A phenylalanine at the start of a helix, flanked by an asparagine and an aspartate, offers a binder a greasy foothold in polar surroundings. It belongs to our target, exocyst complex component 5 from Rhabditida, shown here as what may be a single domain.

Target sequence: MTNHYFSTYVEDLEQEPFDAIDFVERLAWRLTGGKDDINVTDLKTKFEEEIGNLQMLSEQFQSKINSLEQQCSNDKREYLNVLHKLHEQNADAMDKLKQLDSTMQTVSTKVVHLGDQLESVHLPRARANEALQLMKHFDEFLADQPLSSDIFTDPDRLLESAVMIQKLSSISQELAKDKYSNVQIRITHKYDEIERLMLEEFVRAHRQGNWRRMHEIAAILADFKGYSQCLDAFIEHMQINAFRGDNVFDDILSLCQKTKPMLKEIFPNPDQVMSKLILNLFRGKLQEVIKTKLSDSENDLEAYLTTVYDLYS

Starting minibinder: SKELEKEKEEMKKKIKKLYKYLLSKAPPSKHKLLFSIYRLILFLVDEFGPGSPIVQFFTRVMIMIAN

This is the structural model for those sequences.
Amino acid sequence: MTNHYFSTYVEDLEQEPFDAIDFVERLAWRLTGGKDDINVTDLKTKFEEEIGNLQMLSEQFQSKINSLEQQCSNDKREYLNVLHKLHEQNADAMDKLKQLDSTMQTVSTKVVHLGDQLESVHLPRARANEALQLMKHFDEFLADQPLSSDIFTDPDRLLESAVMIQKLSSISQELAKDKYSNVQIRITHKYDEIERLMLEEFVRAHRQGNWRRMHEIAAILADFKGYSQCLDAFIEHMQINAFRGDNVFDDILSLCQKTKPMLKEIFPNPDQVMSKLILNLFRGKLQEVIKTKLSDSENDLEAYLTTVYDLYS
Amino acid sequence: SKELEKEKEEMKKKIKKLYKYLLSKAPPSKHKLLFSIYRLILFLVDEFGPGSPIVQFFTRVMIMIAN
């Protein structure tokens, strides 16, 4: 009786839009069993009973509402406690990472110090052998004979010859020009040759997609006097066929995004190389777009462009 | 590092406000070009930092394009 009766009440009360007059009228009809001949006192008694039933139903809904609100409050509190615990665990994990990093820095410092102690014997012998090799190869340049040493004639030893010629070039610049001008000329000539061969091998490795080889070459080229010019030549090579759209800024962004991971893997100075790429793209294509799209020729813009170019060059 | 990322995001918000302003003033024929340089500037903020001369340069170019 009560469960079926409450289910019927709920259905009537849930109607949208709710009409209280219609509800009472339907209720009156149900209470009388559809009979038209009804005593007013009897109907009053039945309505008084139904008011009590509605009050009980209201109390039951309020009790259920209160129970659900308490459950929500408890669940919210538990959720906040879990959130706080996770925050504490994250903070503790971050502190442990900082402690690990500090420990690794301490161990690294101790390893370097131990390495310095071991080097106190090995470094003088290694430096003496390096000096002997430098003197041997310097004597080769002093002689008026073609270079016969394998380091300068074997194509597979290009990277070794690059390291050697860079050192020989540095030494030759400290010598008196009146006594050693011929040696200085020969060393400079070989230096330029090796620099050119290194760039050619770098471009070849780029065509082959061999980033490891490119990294090896770039690390050595970074110490050469013409490194900036080598970078400019490589950057110009990369730009071939890069600009085919209508919008130079989209083309620049696309090229930079495609090139960024390559530069990070290959070069010791990837941010500087990216800066040179962007500025060289401006020199070639963007400057033409600026002149065409911006009919106002302003000396401020040209001066500012020169300043930015010089700052990054 | 968290300080640098906050500065980058703050700069990106400023550039977005400037872009929206310039877009409202520029003729429709320039709208694609303004969007393209705006995207490039956002990339450059991530790469070189918010105060870099390169970011300042391209921001000035974006302003000139809108005029």

Every structure and outcome here is computed, with no affinity measured. That phenylalanine is Phe249; residues numbered above 200 are the target's, and 1 to 67 the binder's. The binder faces the target with helices 2 and 3. Each variant is compared with the reference, the best design so far.

The variant p.Ser36Pro/p.Glu47Asp is less likely to bind, by the model. In helix 2, Ser36 hydrogen-bonds to target Asn247 and Asp250, while Glu47 forms a salt bridge with Lys260. The variant cannot be placed reliably, perhaps because proline removes the hydroxyl and strains the helix.

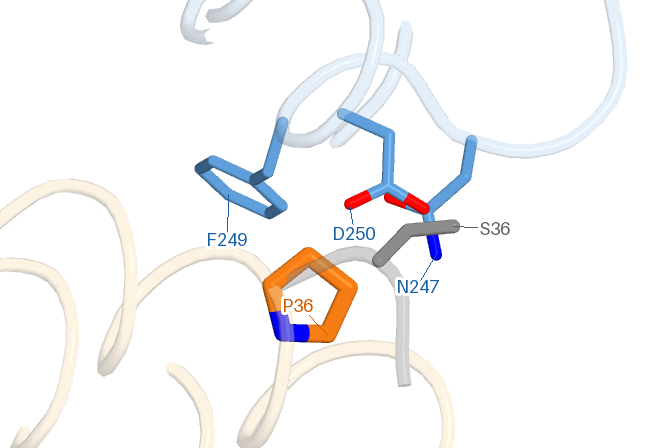
Here p.Ser36Pro appears with the old side chain gray, the new orange, and target Asn247, Phe249 and Asp250 blue. Each close-up shows one of several predicted models, with close polar atoms joined by dashes; only those that persist from model to model count as bonds in the text.

With p.Leu33Phe/p.Ile37Leu, predicted binding is about unchanged. Both helix 2 positions stay hydrophobic and keep touching Phe249. The new ring also reaches Asn247, to no evident benefit.

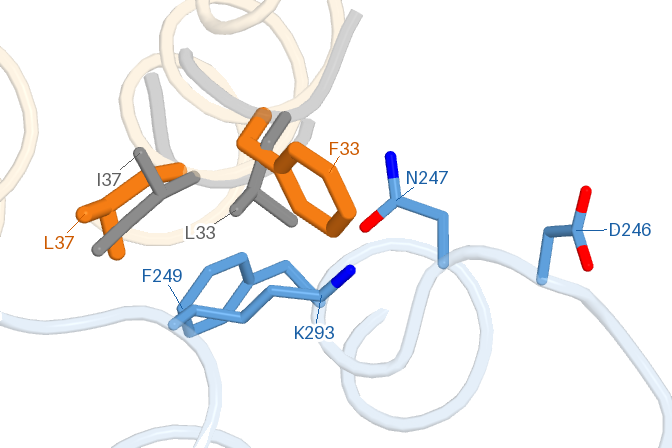
The changes p.Leu33Phe/p.Ile37Leu beside target Asn247 and Phe249.

In helix 3, p.Pro53Ile/p.Gln56Leu is modelled as about equally likely to bind. Ile53 trades proline's contacts with Leu311 and Tyr312 for Val308, apparently an even exchange. Position 56 only grazes Tyr304 either way.

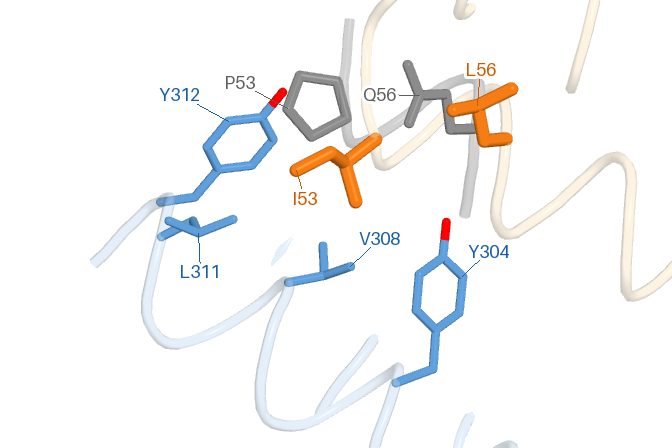
The changes p.Pro53Ile/p.Gln56Leu with target Tyr304, Val308, Leu311 and Tyr312.

The model finds p.Ile37Phe/p.Gln56Ile less likely to bind, and settles on no trustworthy arrangement. Since position 56 is peripheral, the likelier cause is crowding where a bulky ring replaces Ile37 against Phe249.

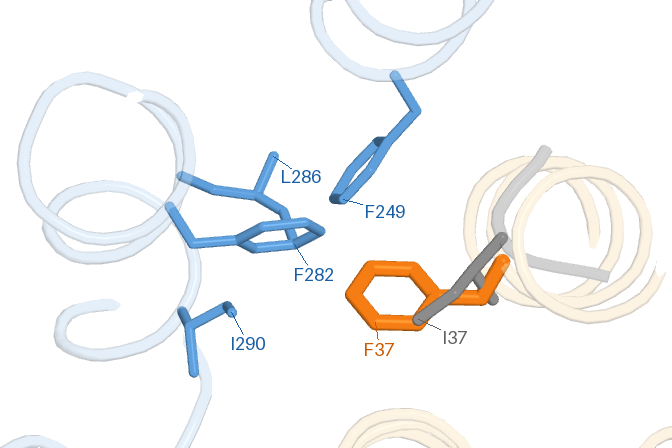
The change p.Ile37Phe near target Phe249 and Phe282.

For p.Ile37Leu/p.Phe57Leu, the computed prospects hold steady. Leu37 still meets Phe249. In helix 3, Phe57 lies against Phe282, Leu301, Tyr304 and Leu305, of which leucine keeps only Tyr304. New contacts from binder Ile54 to Leu279 and Val61 to Phe282 may compensate.

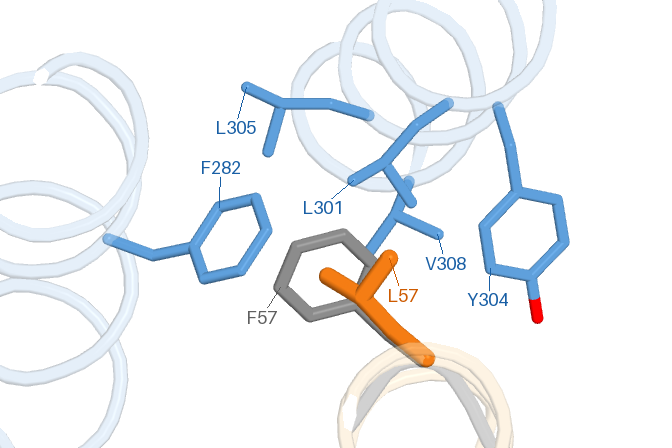
The change p.Phe57Leu among target Phe282, Leu301, Tyr304 and Leu305.

Next, p.Leu33Gln/p.Glu47Asn is far more likely to bind, by the model, and becomes the reference. Glu47 pairs with Lys260 but also sits near negatively charged Asp271. Neutral asparagine hydrogen-bonds to Lys260, plausibly keeping the partner while shedding the repulsion. Gln33 merely brushes Phe249, where leucine rested, and binder Lys32 gains a salt bridge to Asp246. Either change could carry the gain.

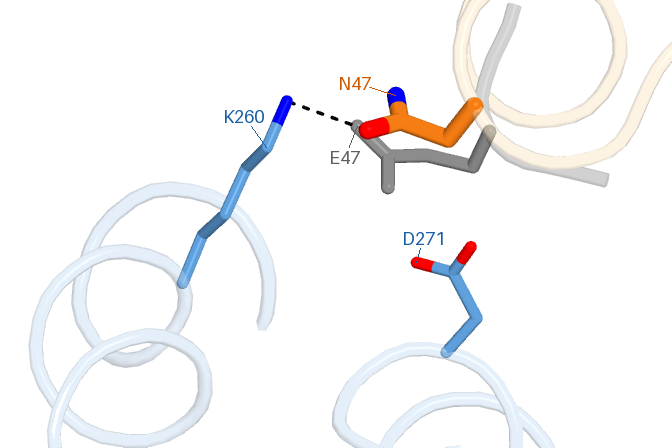
The change p.Glu47Asn with target Lys260 and Asp271.

Adding p.Tyr21Trp/p.Phe43Trp makes binding more likely in the prediction, and both changes are kept. Position 21, in helix 1, has no lasting target contact before or after. Trp43, in helix 2, meets the same Leu253, Cys256, Gln257 and Met274 as phenylalanine. Its broader ring may cover them better, though it is not tested alone.

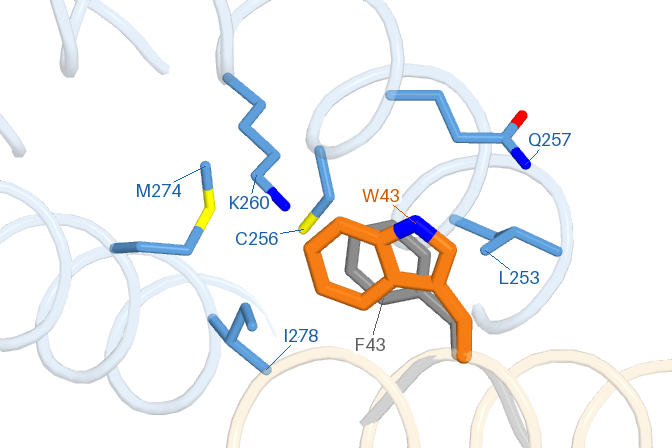
The change p.Phe43Trp against target Leu253, Cys256, Gln257 and Met274.

The variant p.Gln33Leu/p.Asn47Met/p.Phe58Val is computed to be far less likely to bind, and has no dependable placement. Methionine cannot reproduce Asn47's hydrogen bond, and valine probably underfills the space that helix 3's Phe58 occupies among Phe249, Ile278 and Phe282. Restoring Leu33 may also contribute.

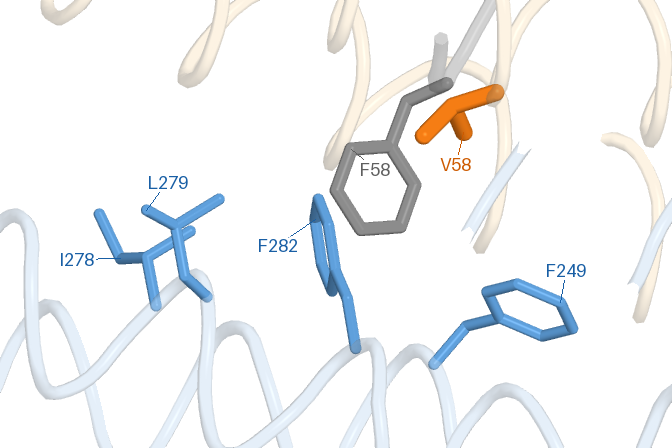
The change p.Phe58Val near target Phe249, Ile278 and Phe282.

With p.Ile37Val/p.Leu44Phe, the model rates binding less likely. Val37 retains Phe249, and Phe44 presses on Ile278, which leucine hardly reaches. However, binder Phe48, Pro53 and Ile54 lose Ser275, Leu311 and Leu279 respectively, suggesting that the added bulk in helix 2 props its neighbours away.

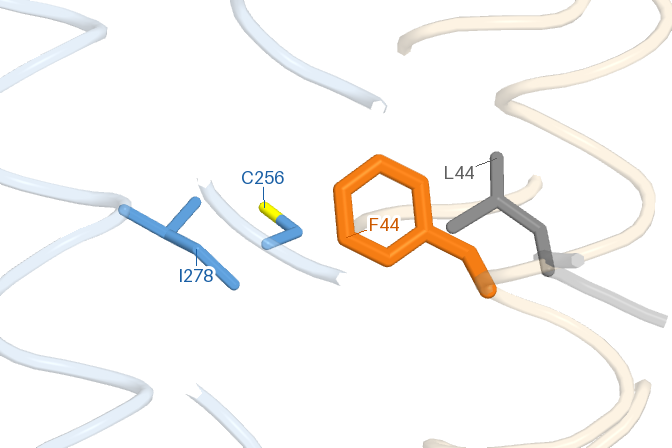
The change p.Leu44Phe beside target Cys256 and Ile278.

The pair p.Gln33Met/p.Val61Ala is far less likely to bind, by the model. Methionine gains packing against Phe249, but alanine gives up Val61's hold on Phe249, Phe282 and Leu301. A gap beneath helix 3 is a plausible cause.

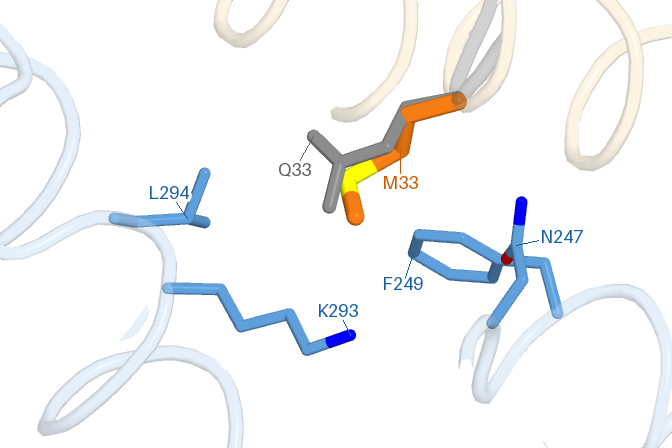
The change p.Gln33Met near target Asn247 and Phe249, with the old binder overlaid on the new pose.

For p.Phe48Tyr/p.Arg60Leu, predicted binding is much less likely, and no convincing complex emerges. Phe48 in helix 2 lies against Asp271, Met274 and Ser275, where an extra hydroxyl may not fit. Leucine may also disturb Arg60's contact with Tyr304.

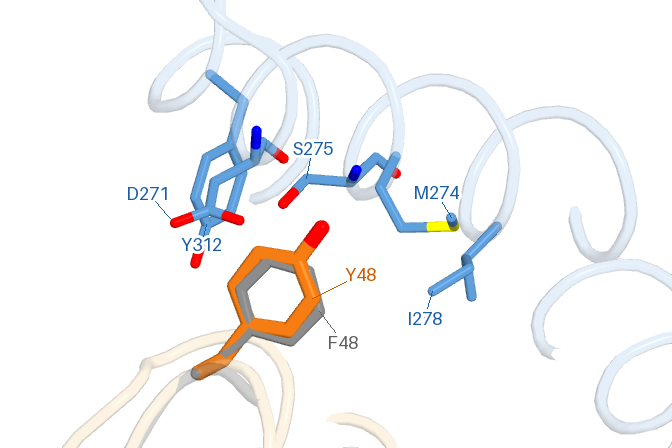
The change p.Phe48Tyr on the reference pose, near target Asp271, Met274 and Ser275.

The model judges p.Phe48Ala/p.Phe58Tyr far less likely to bind and cannot position it confidently. Alanine strips away the ring that meets Met274, while tyrosine would bring a polar hydroxyl among Phe249, Ile278 and Phe282. Either could be costly.

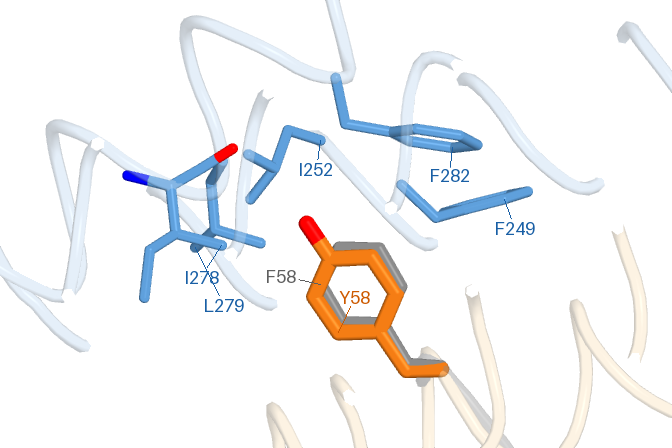
The change p.Phe58Tyr on the reference pose, among target Phe249, Ile278 and Phe282.

Combining p.Trp43Leu/p.Leu44Tyr/p.Phe57Val makes modelled binding far less likely, leaving the geometry uncertain. Two broad contacts shrink: Trp43's around Leu253, and Phe57's, which in this reference includes Leu279 and Val308. Tyr44 adds bulk near Ile278, so the blame cannot be assigned.

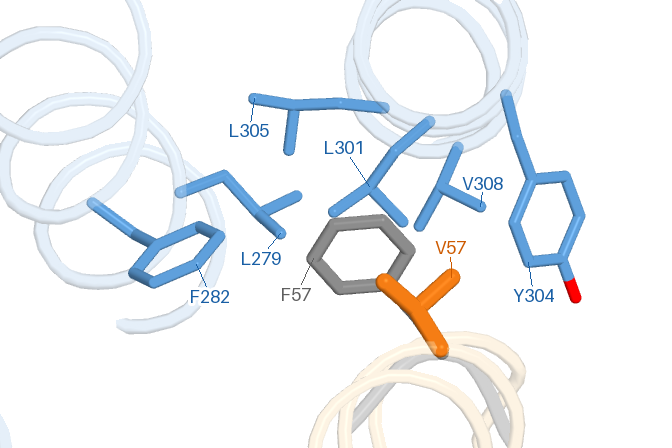
The change p.Phe57Val on the reference pose, with target Leu279, Phe282, Tyr304 and Val308.

The variant p.Ser36Arg/p.Ser52Met is also much less likely to bind in the prediction, with no reliable fit. Ser36 hydrogen-bonds to Asn247 and Asp250, and loop residue Ser52 to Tyr312. Long side chains probably cannot preserve these close bonds, even though arginine's charge complements Asp250.

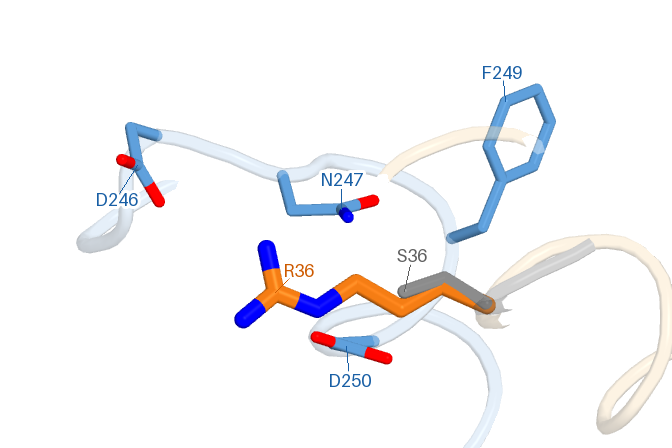
The change p.Ser36Arg on the reference pose, beside target Asn247 and Asp250.

With p.Ile37Ala/p.Leu40Phe/p.Phe48Leu, the binder is more likely to bind, by the model, and all three helix 2 changes enter the reference. Phe40 keeps leucine's contacts with Ile252 and Leu253 and extends to Phe249 and Ile278. Ala37 still touches Phe249 and may make room for that ring one turn away. Leu48 holds Asp271 and Met274 but loses Ser275. Fuller hydrophobic packing could explain the gain, though no change is isolated.

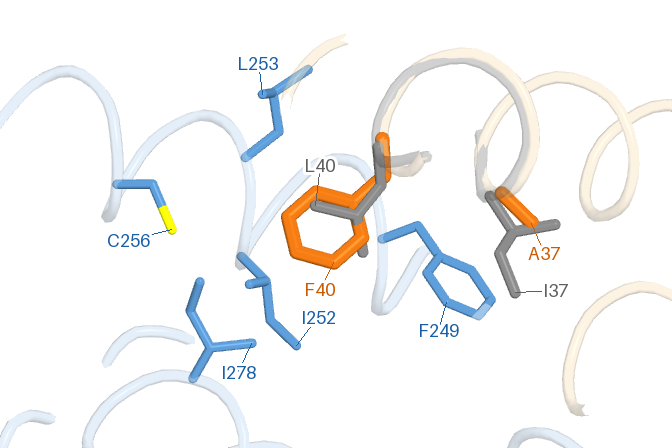
The changes p.Ile37Ala/p.Leu40Phe with target Phe249, Ile252, Leu253 and Ile278.

The model makes p.Ser36Glu/p.Phe57Asn/p.Ile65Glu far less likely to bind, and the binder shifts. Glu36 replaces serine's hydrogen bonds with a like charge beside Asp250. Asn57 leaves its hydrophobic pocket for Leu286, and Glu65 only skims Lys285, whereas isoleucine meets Phe249 and Val289. All three look chemically mismatched.

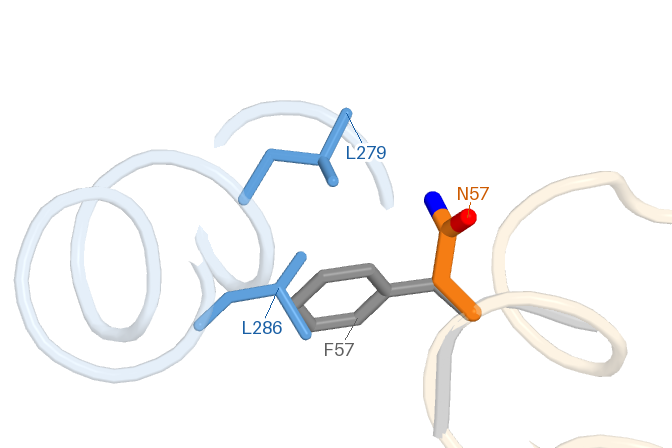
The change p.Phe57Asn near target Leu279 and Leu286, with the old binder overlaid on the new pose.

For p.Phe40Gly/p.Arg60Asn, computed binding is far less likely, with no credible arrangement. Glycine removes the ring spanning Phe249 to Ile278 and may loosen helix 2, while asparagine may fall short of Tyr304.

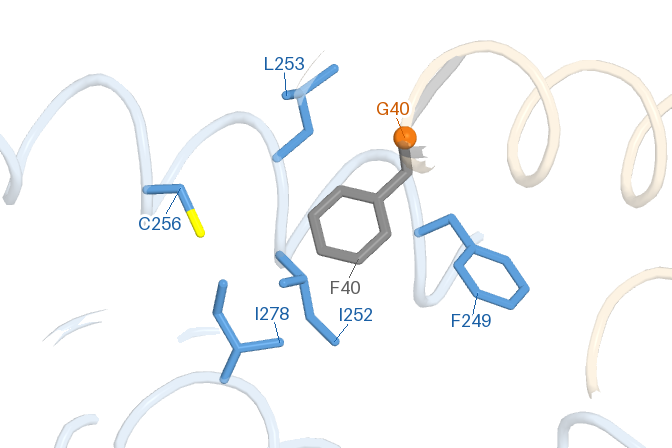
The change p.Phe40Gly on the reference pose, with target Phe249, Ile252, Leu253 and Ile278.

The best design overall carries p.Tyr21Trp/p.Leu33Gln/p.Ile37Ala/p.Leu40Phe/p.Phe43Trp/p.Glu47Asn/p.Phe48Leu. Its interface is confidently predicted, and the model rates it far more likely to bind than the start.

Final sequence: SKELEKEKEEMKKKIKKLYKWLLSKAPPSKHKQLFSAYRFILWLVDNLGPGSPIVQFFTRVMIMIAN

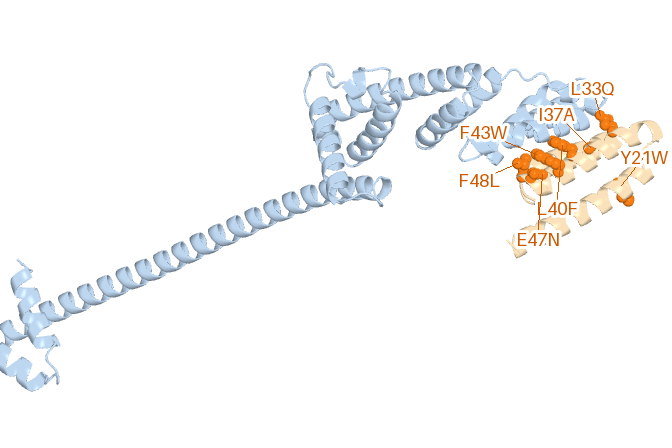
The final complex, with the target pale blue, the binder pale orange and changed side chains as orange spheres.

The predictions favor a well-filled hydrophobic face across two binder helices. Helix 2 supplies aromatic Phe40 and Trp43 around target Leu253, with small Ala37 beside Phe249 and Leu48 on Met274. Helix 3 supplies Ile54, Phe57, Phe58 and Val61 to the patch around Ile278, Phe282 and Leu301, although leucine is tolerated at 57 in an early background. At the polar edges, they favor short, neutral hydrogen-bonders: Ser36 for Asn247 and Asp250, and Asn47 for Lys260.

Because the changes come in groups, the cautions are inferences. The predictions argue against acidic side chains near target Asp250 or Asp271, rings at binder positions 37 and 44, replacing Ser36, and much smaller or more polar residues at 40, 57, 58 and 61.